Scientist: The target is a hemerythrin-like domain-containing protein from Desulfuribacillus: MFTWTEELATGNQLIDEQHKEIFRKADVVFHLTTDNVDQEEVIKTFKYLVNYVFEHFNNEEMLMKQHHYEDYEAHKAAHTHFLKQINKFNKDLKENGVTEEFVDDLKLMMVELFVDHIDELDKKMAHAIKG

The starting antibody Fv is: VH: EVQLVESGGGLVQPGRSLRLSCAASGFTFYRNSMHWVRQAPGKGLEWVSGISAFSLIKGYADSVKGRFTISRDNAKNSLYLQMNSLRAEDTALYYCAKGLLVFKGLPRTLDVWGQGTMVTVSS VL: DIQMTQSPSSVSASVGDRVTITCRATQGISKNLAWYQQKPGKAPKLLIYAVDKLQSGVPSRFSGSGSGTDFTLTISSLQPEDFATYYCQQSYRRIWTFGGGTKVEIK

This is the structural model for those sequences.
């Protein structure tokens, strides 16, 4: 489902490697949702993805600050909004456990993050700062 | 029964603001992208703006970028369009439309439409 | 933004005729192409999504085809209820655009 291609490349090695890893983990989540799945495996994959995305966002924000990126506040606001959605997922997971609805909602949020956030916002940032 | 009901249209002078609302029912609102599409009298369809399920992605047509803001309240099953600095060319019937779920491998399309709310911008 | 050029702008036809409408994108949009029908005073109705998939309840006389930048809507045998305006629409990424419309009229 999620396949990284050169069209998604930003030109920044660290950012591109992090995007590739996020895509790889997203693909793992999608395979979990097409088979009967172990709840512990879903939780483990979710937590890993969350931590990796958090670290990735921090790296992007540092890069934007270093280069005085004009749209820094708008891009950071998108990151902050995503992390707020993650908190809602954590609350749902704690209250209801792993449900079919949780997995479906996670897949949808990952599509929003990967297909549009990376392709639109991160590439715009990379073009603006590479000079 | 899936329903989208727009409101908030009216007659307004250029430079003023309006806020459109769309009340949704009969489907899982928070899982669907939502869109505004307008149609000037006697003219074709123009996509105005769209917002993803978790509001991580917002898009605007160039003609409205910087003046219009799309938002949603998933708890109230409602979509909004804040329209600032209105111009005569913004005169149109504004439709609220529901997108198909992206993660099911379906292309993004507008499968349910409201009946529209009329906005007239005239001095 | 990706522009959609739709042709013809109008076509006059008789019941039973085969009608073909084309739509061209300024760049490749993969399969992110839909067709809508709109009758006077009504909201648009989705006919075809993903280039060639019929929406539920749409008669089989409607079909879509194409790839890359060039797309076609075909009505194989025009019926009285098919006289309407037809729009193509691309949904590649976050900014969407419609074609200019094709009005199908009684000859």

Colleague: All structures and binding outcomes here are computed by a model, not measured.

Scientist: Numbering each chain sequentially, the first step is heavy Ala53Pro/light Tyr92Lys. What happens?

Colleague: Heavy Ala53 touches target Leu108 and hydrogen-bonds through its backbone to target Glu112; light Tyr92 has no consistent contact. Predicted binding is weaker, so the start remains the current lead. The variant cannot be placed reliably. Proline lacks a backbone NH and may break that bond, but neither swap is tested alone.

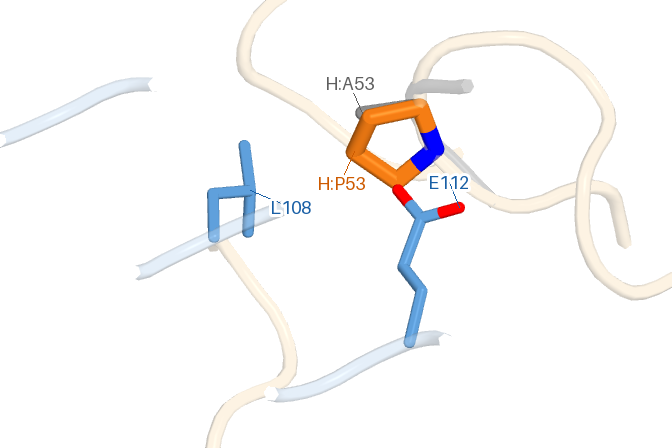
Heavy Ala53Pro is overlaid on the earlier pose, with the old side chain gray, the new one orange, and target Leu108 and Glu112 blue. In every panel, a dashed line is a polar contact in that particular model; a bond that most other predictions lack is treated as absent in the text.

Scientist: What about heavy Ser55Leu?

Colleague: Serine rests against target His81. The swap comes out ahead in the prediction and becomes the current lead. Leucine meets target Phe82, Glu112 and Leu113, with a backbone hydrogen bond to Glu112. Covering this largely hydrophobic patch probably outweighs the contacts its loop neighbors lose. Heavy Leu101 also picks up target Leu108.

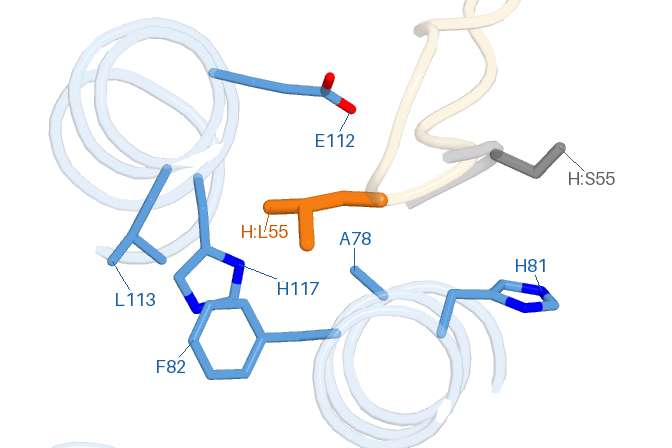
Heavy Ser55Leu is shown near target His81, Phe82 and Leu113, with the old binder overlaid on the new pose.

Scientist: And heavy Phe103Ile?

Colleague: This CDR-H3 ring lies against target Asp104 and Leu108. Predicted binding is essentially unchanged, and phenylalanine stays. Isoleucine keeps only Leu108, suggesting that the hydrophobic contact is the useful one.

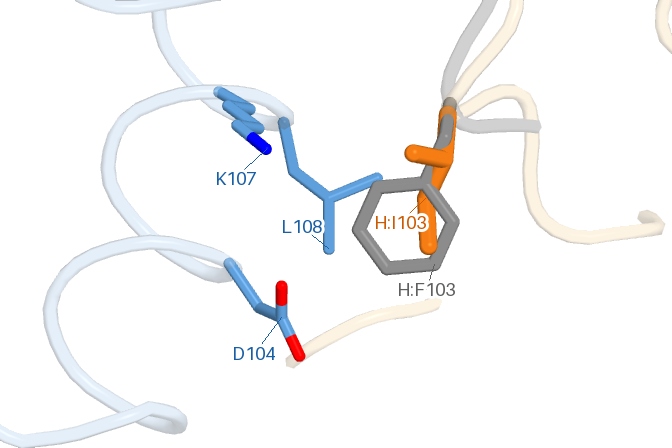
Heavy Phe103Ile appears beside target Asp104, Lys107 and Leu108.

Scientist: How does heavy Leu55Tyr fare?

Colleague: Leucine sits against target Phe82, Glu112 and Leu113. Tyrosine underperforms in silico and is dropped. It keeps the same partners, while light Arg93 loses touch with target Glu120. The contacts hardly explain this, though a larger, more polar ring may fit less comfortably.

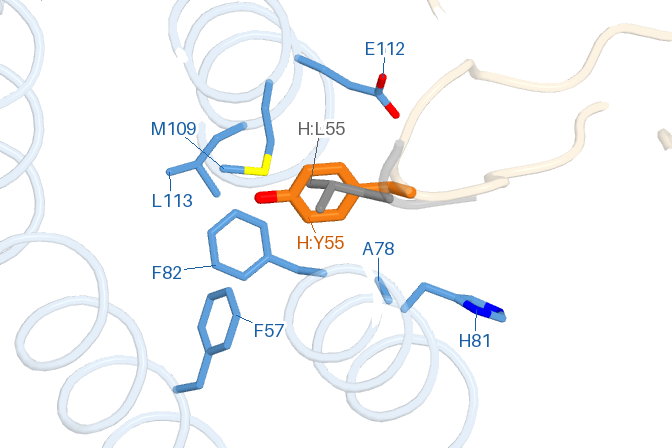
Heavy Leu55Tyr is drawn with target Phe82, Glu112 and Leu113.

Scientist: What does heavy Ser52Thr do?

Colleague: Serine touches and hydrogen-bonds to target Glu112. Threonine is superior by the score and joins the current lead. It preserves those interactions and also reaches target Asp116, plausibly thanks to its extra methyl group.

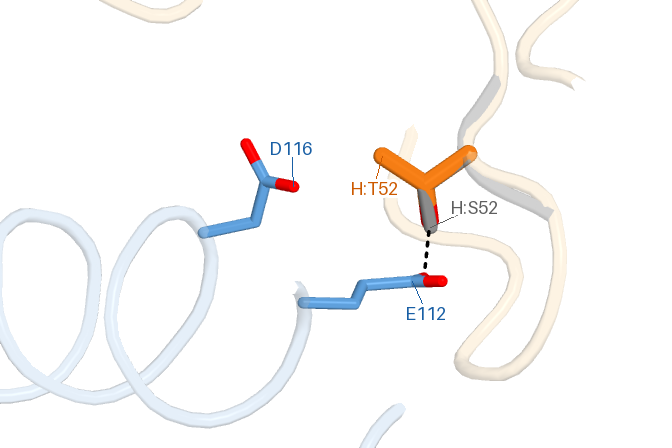
Heavy Ser52Thr is shown with target Glu112 and Asp116.

Scientist: And heavy Arg108His?

Colleague: Arginine forms a salt bridge with target Asp116. The swap is computed to be unfavorable, so arginine stays. Histidine finds no lasting partner, and CDR-H2 loses contacts with target His81, Gln85 and Asp116. A shorter, mostly neutral side chain presumably cannot replace the charge pair.

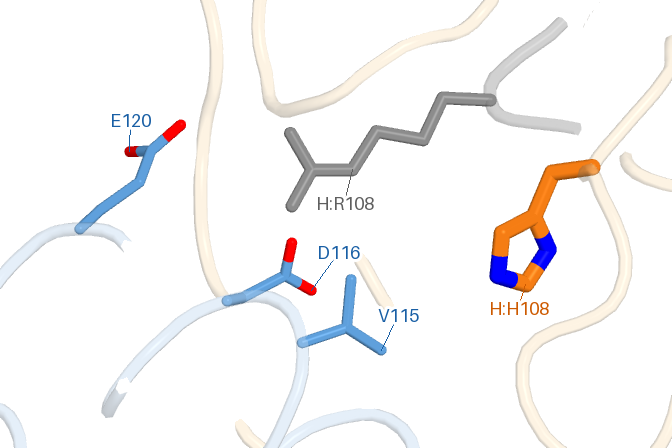
Heavy Arg108His appears near target Val115, Asp116 and Glu120.

Scientist: What comes of heavy Gly105Ile/Leu106Gly?

Colleague: Heavy Gly105 only grazes target Val111, while heavy Leu106 leans on target Val115. Predicted binding is stronger, and both swaps enter the current lead. The new isoleucine nestles against target Phe2, Phe23, Phe114 and Val115; the new glycine has no stable contact. Burial in that hydrophobic cluster probably helps, and glycine may let the loop bend, but their contributions cannot be separated.

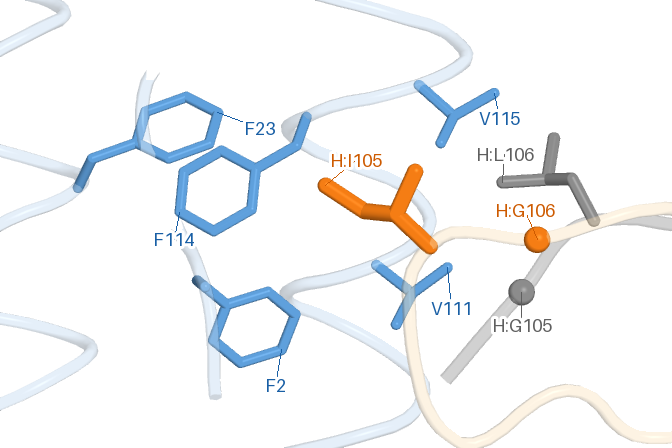
Heavy Gly105Ile/Leu106Gly is drawn with target Phe2, Phe23, Phe114 and Val115.

Scientist: What about heavy Phe54Asp?

Colleague: Phenylalanine contacts target Gln85, Leu108, Met109 and Glu112, with backbone hydrogen bonds to Gln85 and Glu112. Aspartate comes out far behind in the prediction and is discarded. No dependable pose emerges. It likely sacrifices nonpolar packing while bringing negative charge to an acidic surface.

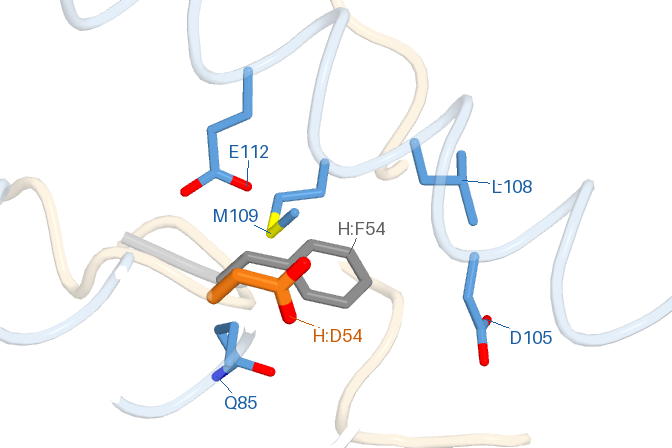
Heavy Phe54Asp is overlaid on the earlier pose near target Leu108, Met109 and Glu112.

Scientist: And heavy Leu55Asn?

Colleague: Leucine covers target Phe82 and Leu113 beside Glu112. Predicted binding is much weaker, so the current lead holds. The variant's placement is uncertain, but a polar amide seems poorly suited to that greasy patch.

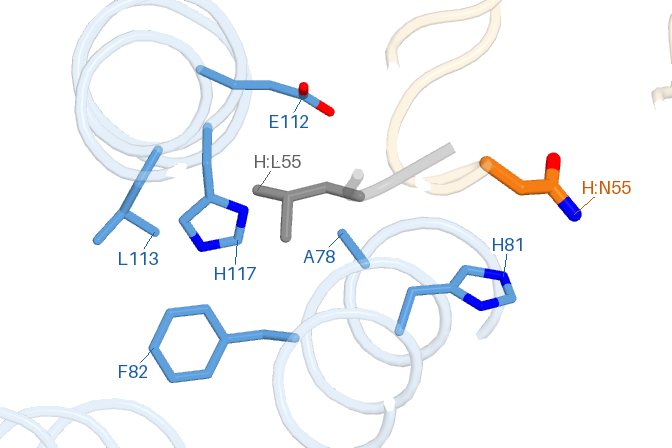
Heavy Leu55Asn is superimposed on the earlier pose beside target Phe82, Glu112 and Leu113.

Scientist: How about heavy Leu55His?

Colleague: It replaces the same leucine on target Phe82, Glu112 and Leu113. Histidine is far inferior by the score and is set aside, with no trustworthy pose. Leucine thus beats serine, tyrosine, asparagine and histidine, suggesting a site that prefers a medium-sized, wholly nonpolar side chain.

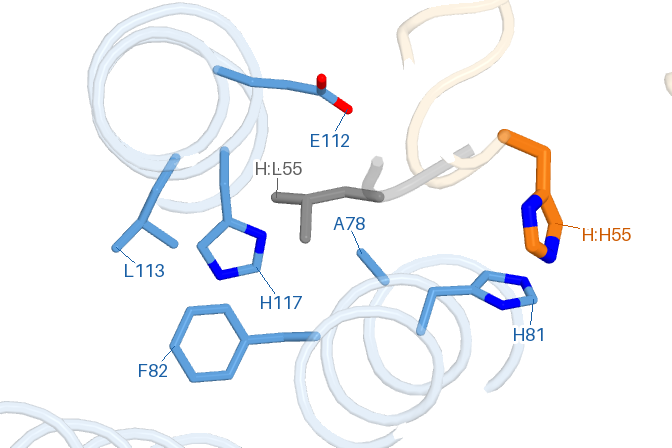
Heavy Leu55His is overlaid on the earlier pose near target His81, Phe82 and Leu113.

Scientist: What happens with heavy Arg31Lys/Thr52His?

Colleague: Heavy Arg31 forms a salt bridge with target Asp105 and touches target Leu108. Heavy Thr52 hydrogen-bonds to target Glu112 and contacts target Asp116. The pair underperforms badly in silico and is not kept. The model cannot settle on a pose. Lysine retains the charge, so crowding by histidine is plausible, but either swap could be responsible.

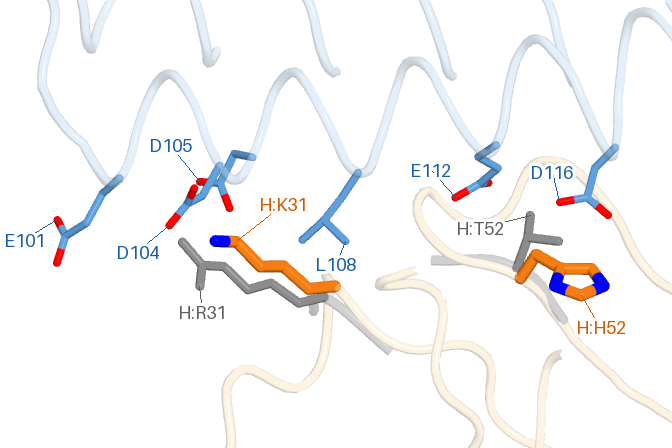
Heavy Arg31Lys/Thr52His is superimposed on the earlier pose with target Asp105, Leu108, Glu112 and Asp116.

Scientist: And heavy Thr52Leu/Lys104Met?

Colleague: Threonine supplies that hydrogen bond to target Glu112, whereas lysine just brushes target Val111. This step is computed to be highly unfavorable, leaving the current lead in place. There is no reliable structure to inspect. Leucine's lack of a hydroxyl could explain it, although methionine's effect is unresolved.

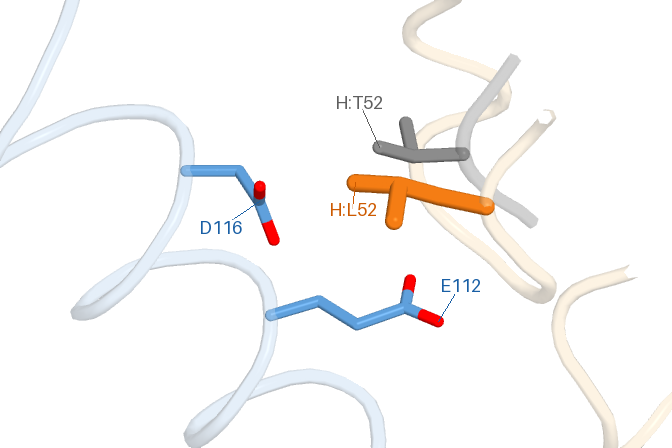
Heavy Thr52Leu appears with target Glu112 and Asp116.

Scientist: What does the reversal, heavy Thr52Ser, do?

Colleague: Threonine touches target Glu112 and Asp116. Serine comes out about level in the prediction, and threonine is retained. Serine loses Asp116 but keeps the Glu112 hydrogen bond. The small hydroxyl-bearing side chain therefore seems to be what matters; threonine's earlier advantage does not show in this background.

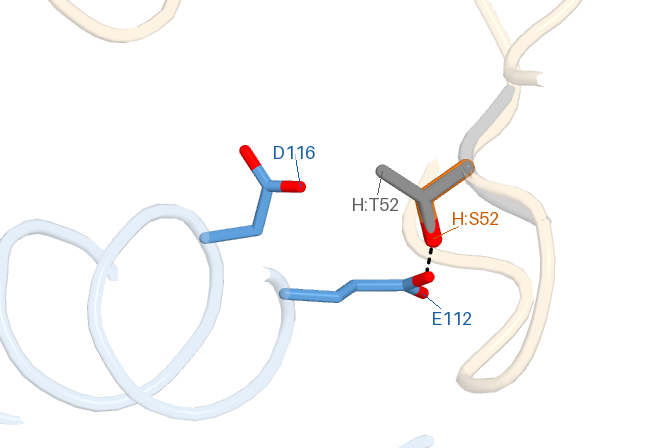
Heavy Thr52Ser is drawn beside target Glu112 and Asp116.

Scientist: How does heavy Phe54Asn fare?

Colleague: Phenylalanine lies across target Gln85, Leu108, Met109 and Glu112. Predicted binding is far weaker, so the ring stays. Asparagine yields no convincing pose. Because it is neutral, the loss it shares with aspartate points to missing hydrophobic bulk, beyond any charge repulsion.

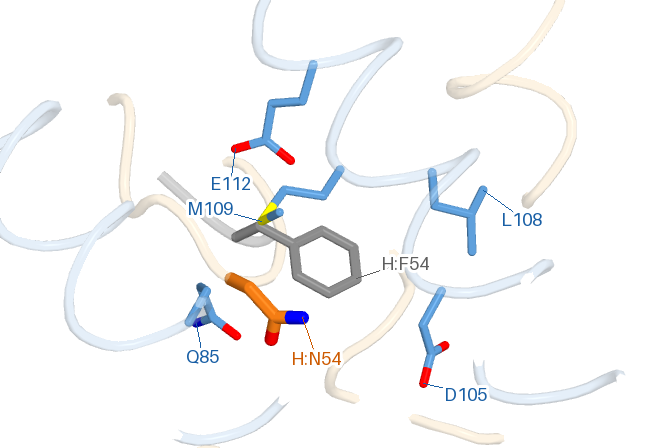
Heavy Phe54Asn is overlaid on the earlier pose near target Gln85, Leu108 and Met109.

Scientist: And heavy Ile105Phe/Arg108Tyr?

Colleague: Isoleucine contacts target Phe2, Phe23, Phe114 and Val115, and arginine pairs with target Asp116. The variant comes out far behind in the prediction and is dropped. Phenylalanine misses target Phe23, and tyrosine replaces the salt bridge with a hydrogen bond. Other contacts shift both ways: heavy Tyr30 gains a hydrogen bond to target Glu101, for instance, while heavy Phe54 loses its backbone bond to target Gln85. Poorer fit and lost charge may both contribute.

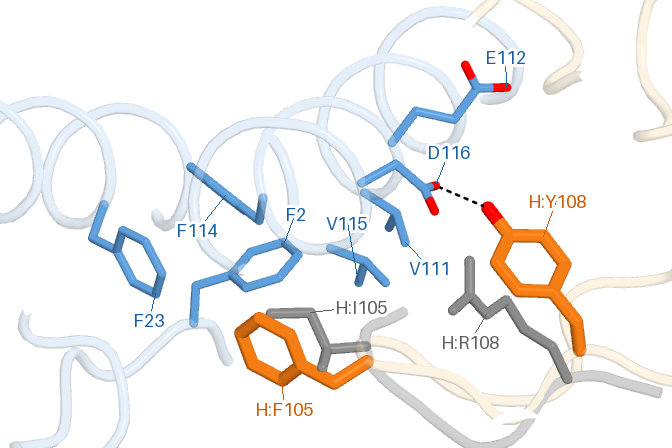
Heavy Ile105Phe/Arg108Tyr is shown with target Phe2, Phe23, Phe114, Val115 and Asp116.

Scientist: Which design is best overall?

Colleague: The one carrying heavy Ser52Thr/Ser55Leu/Gly105Ile/Leu106Gly, with a confidently modelled interface and far stronger predicted binding than the start. Its sequence is: VH: EVQLVESGGGLVQPGRSLRLSCAASGFTFYRNSMHWVRQAPGKGLEWVSGITAFLLIKGYADSVKGRFTISRDNAKNSLYLQMNSLRAEDTALYYCAKGLLVFKIGPRTLDVWGQGTMVTVSS VL: DIQMTQSPSSVSASVGDRVTITCRATQGISKNLAWYQQKPGKAPKLLIYAVDKLQSGVPSRFSGSGSGTDFTLTISSLQPEDFATYYCQQSYRRIWTFGGGTKVEIK

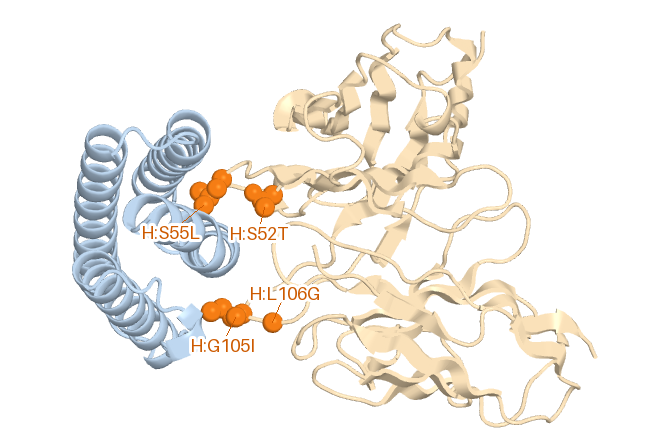
The final complex has the target pale blue, the binder pale orange, and side chains that differ from the start as orange spheres.

Scientist: So what does this target want from a binder?

Colleague: The predictions favor well-fitted hydrophobic side chains alongside partners for the target's acidic residues. In CDR-H2, that means threonine or serine at heavy 52 for target Glu112, phenylalanine at heavy 54 for target Leu108 and Met109, and leucine at heavy 55 for target Phe82 and Leu113. In CDR-H3, they favor heavy Ile105, together with heavy Gly106, against the target's phenylalanine cluster, and heavy Arg108 opposite target Asp116. Heavy 103 accepts phenylalanine or isoleucine.

Heavy Arg31, light Arg93 and light Arg94 form salt bridges with target Asp105, Asp119 and Glu120 respectively, though no step isolates their value. The predictions argue against small polar residues at heavy 54, polar or aromatic ones at heavy 55, and losing the charge at heavy 108. On the less certain evidence of paired swaps, they also discourage bulk at heavy 52 and proline at heavy 53.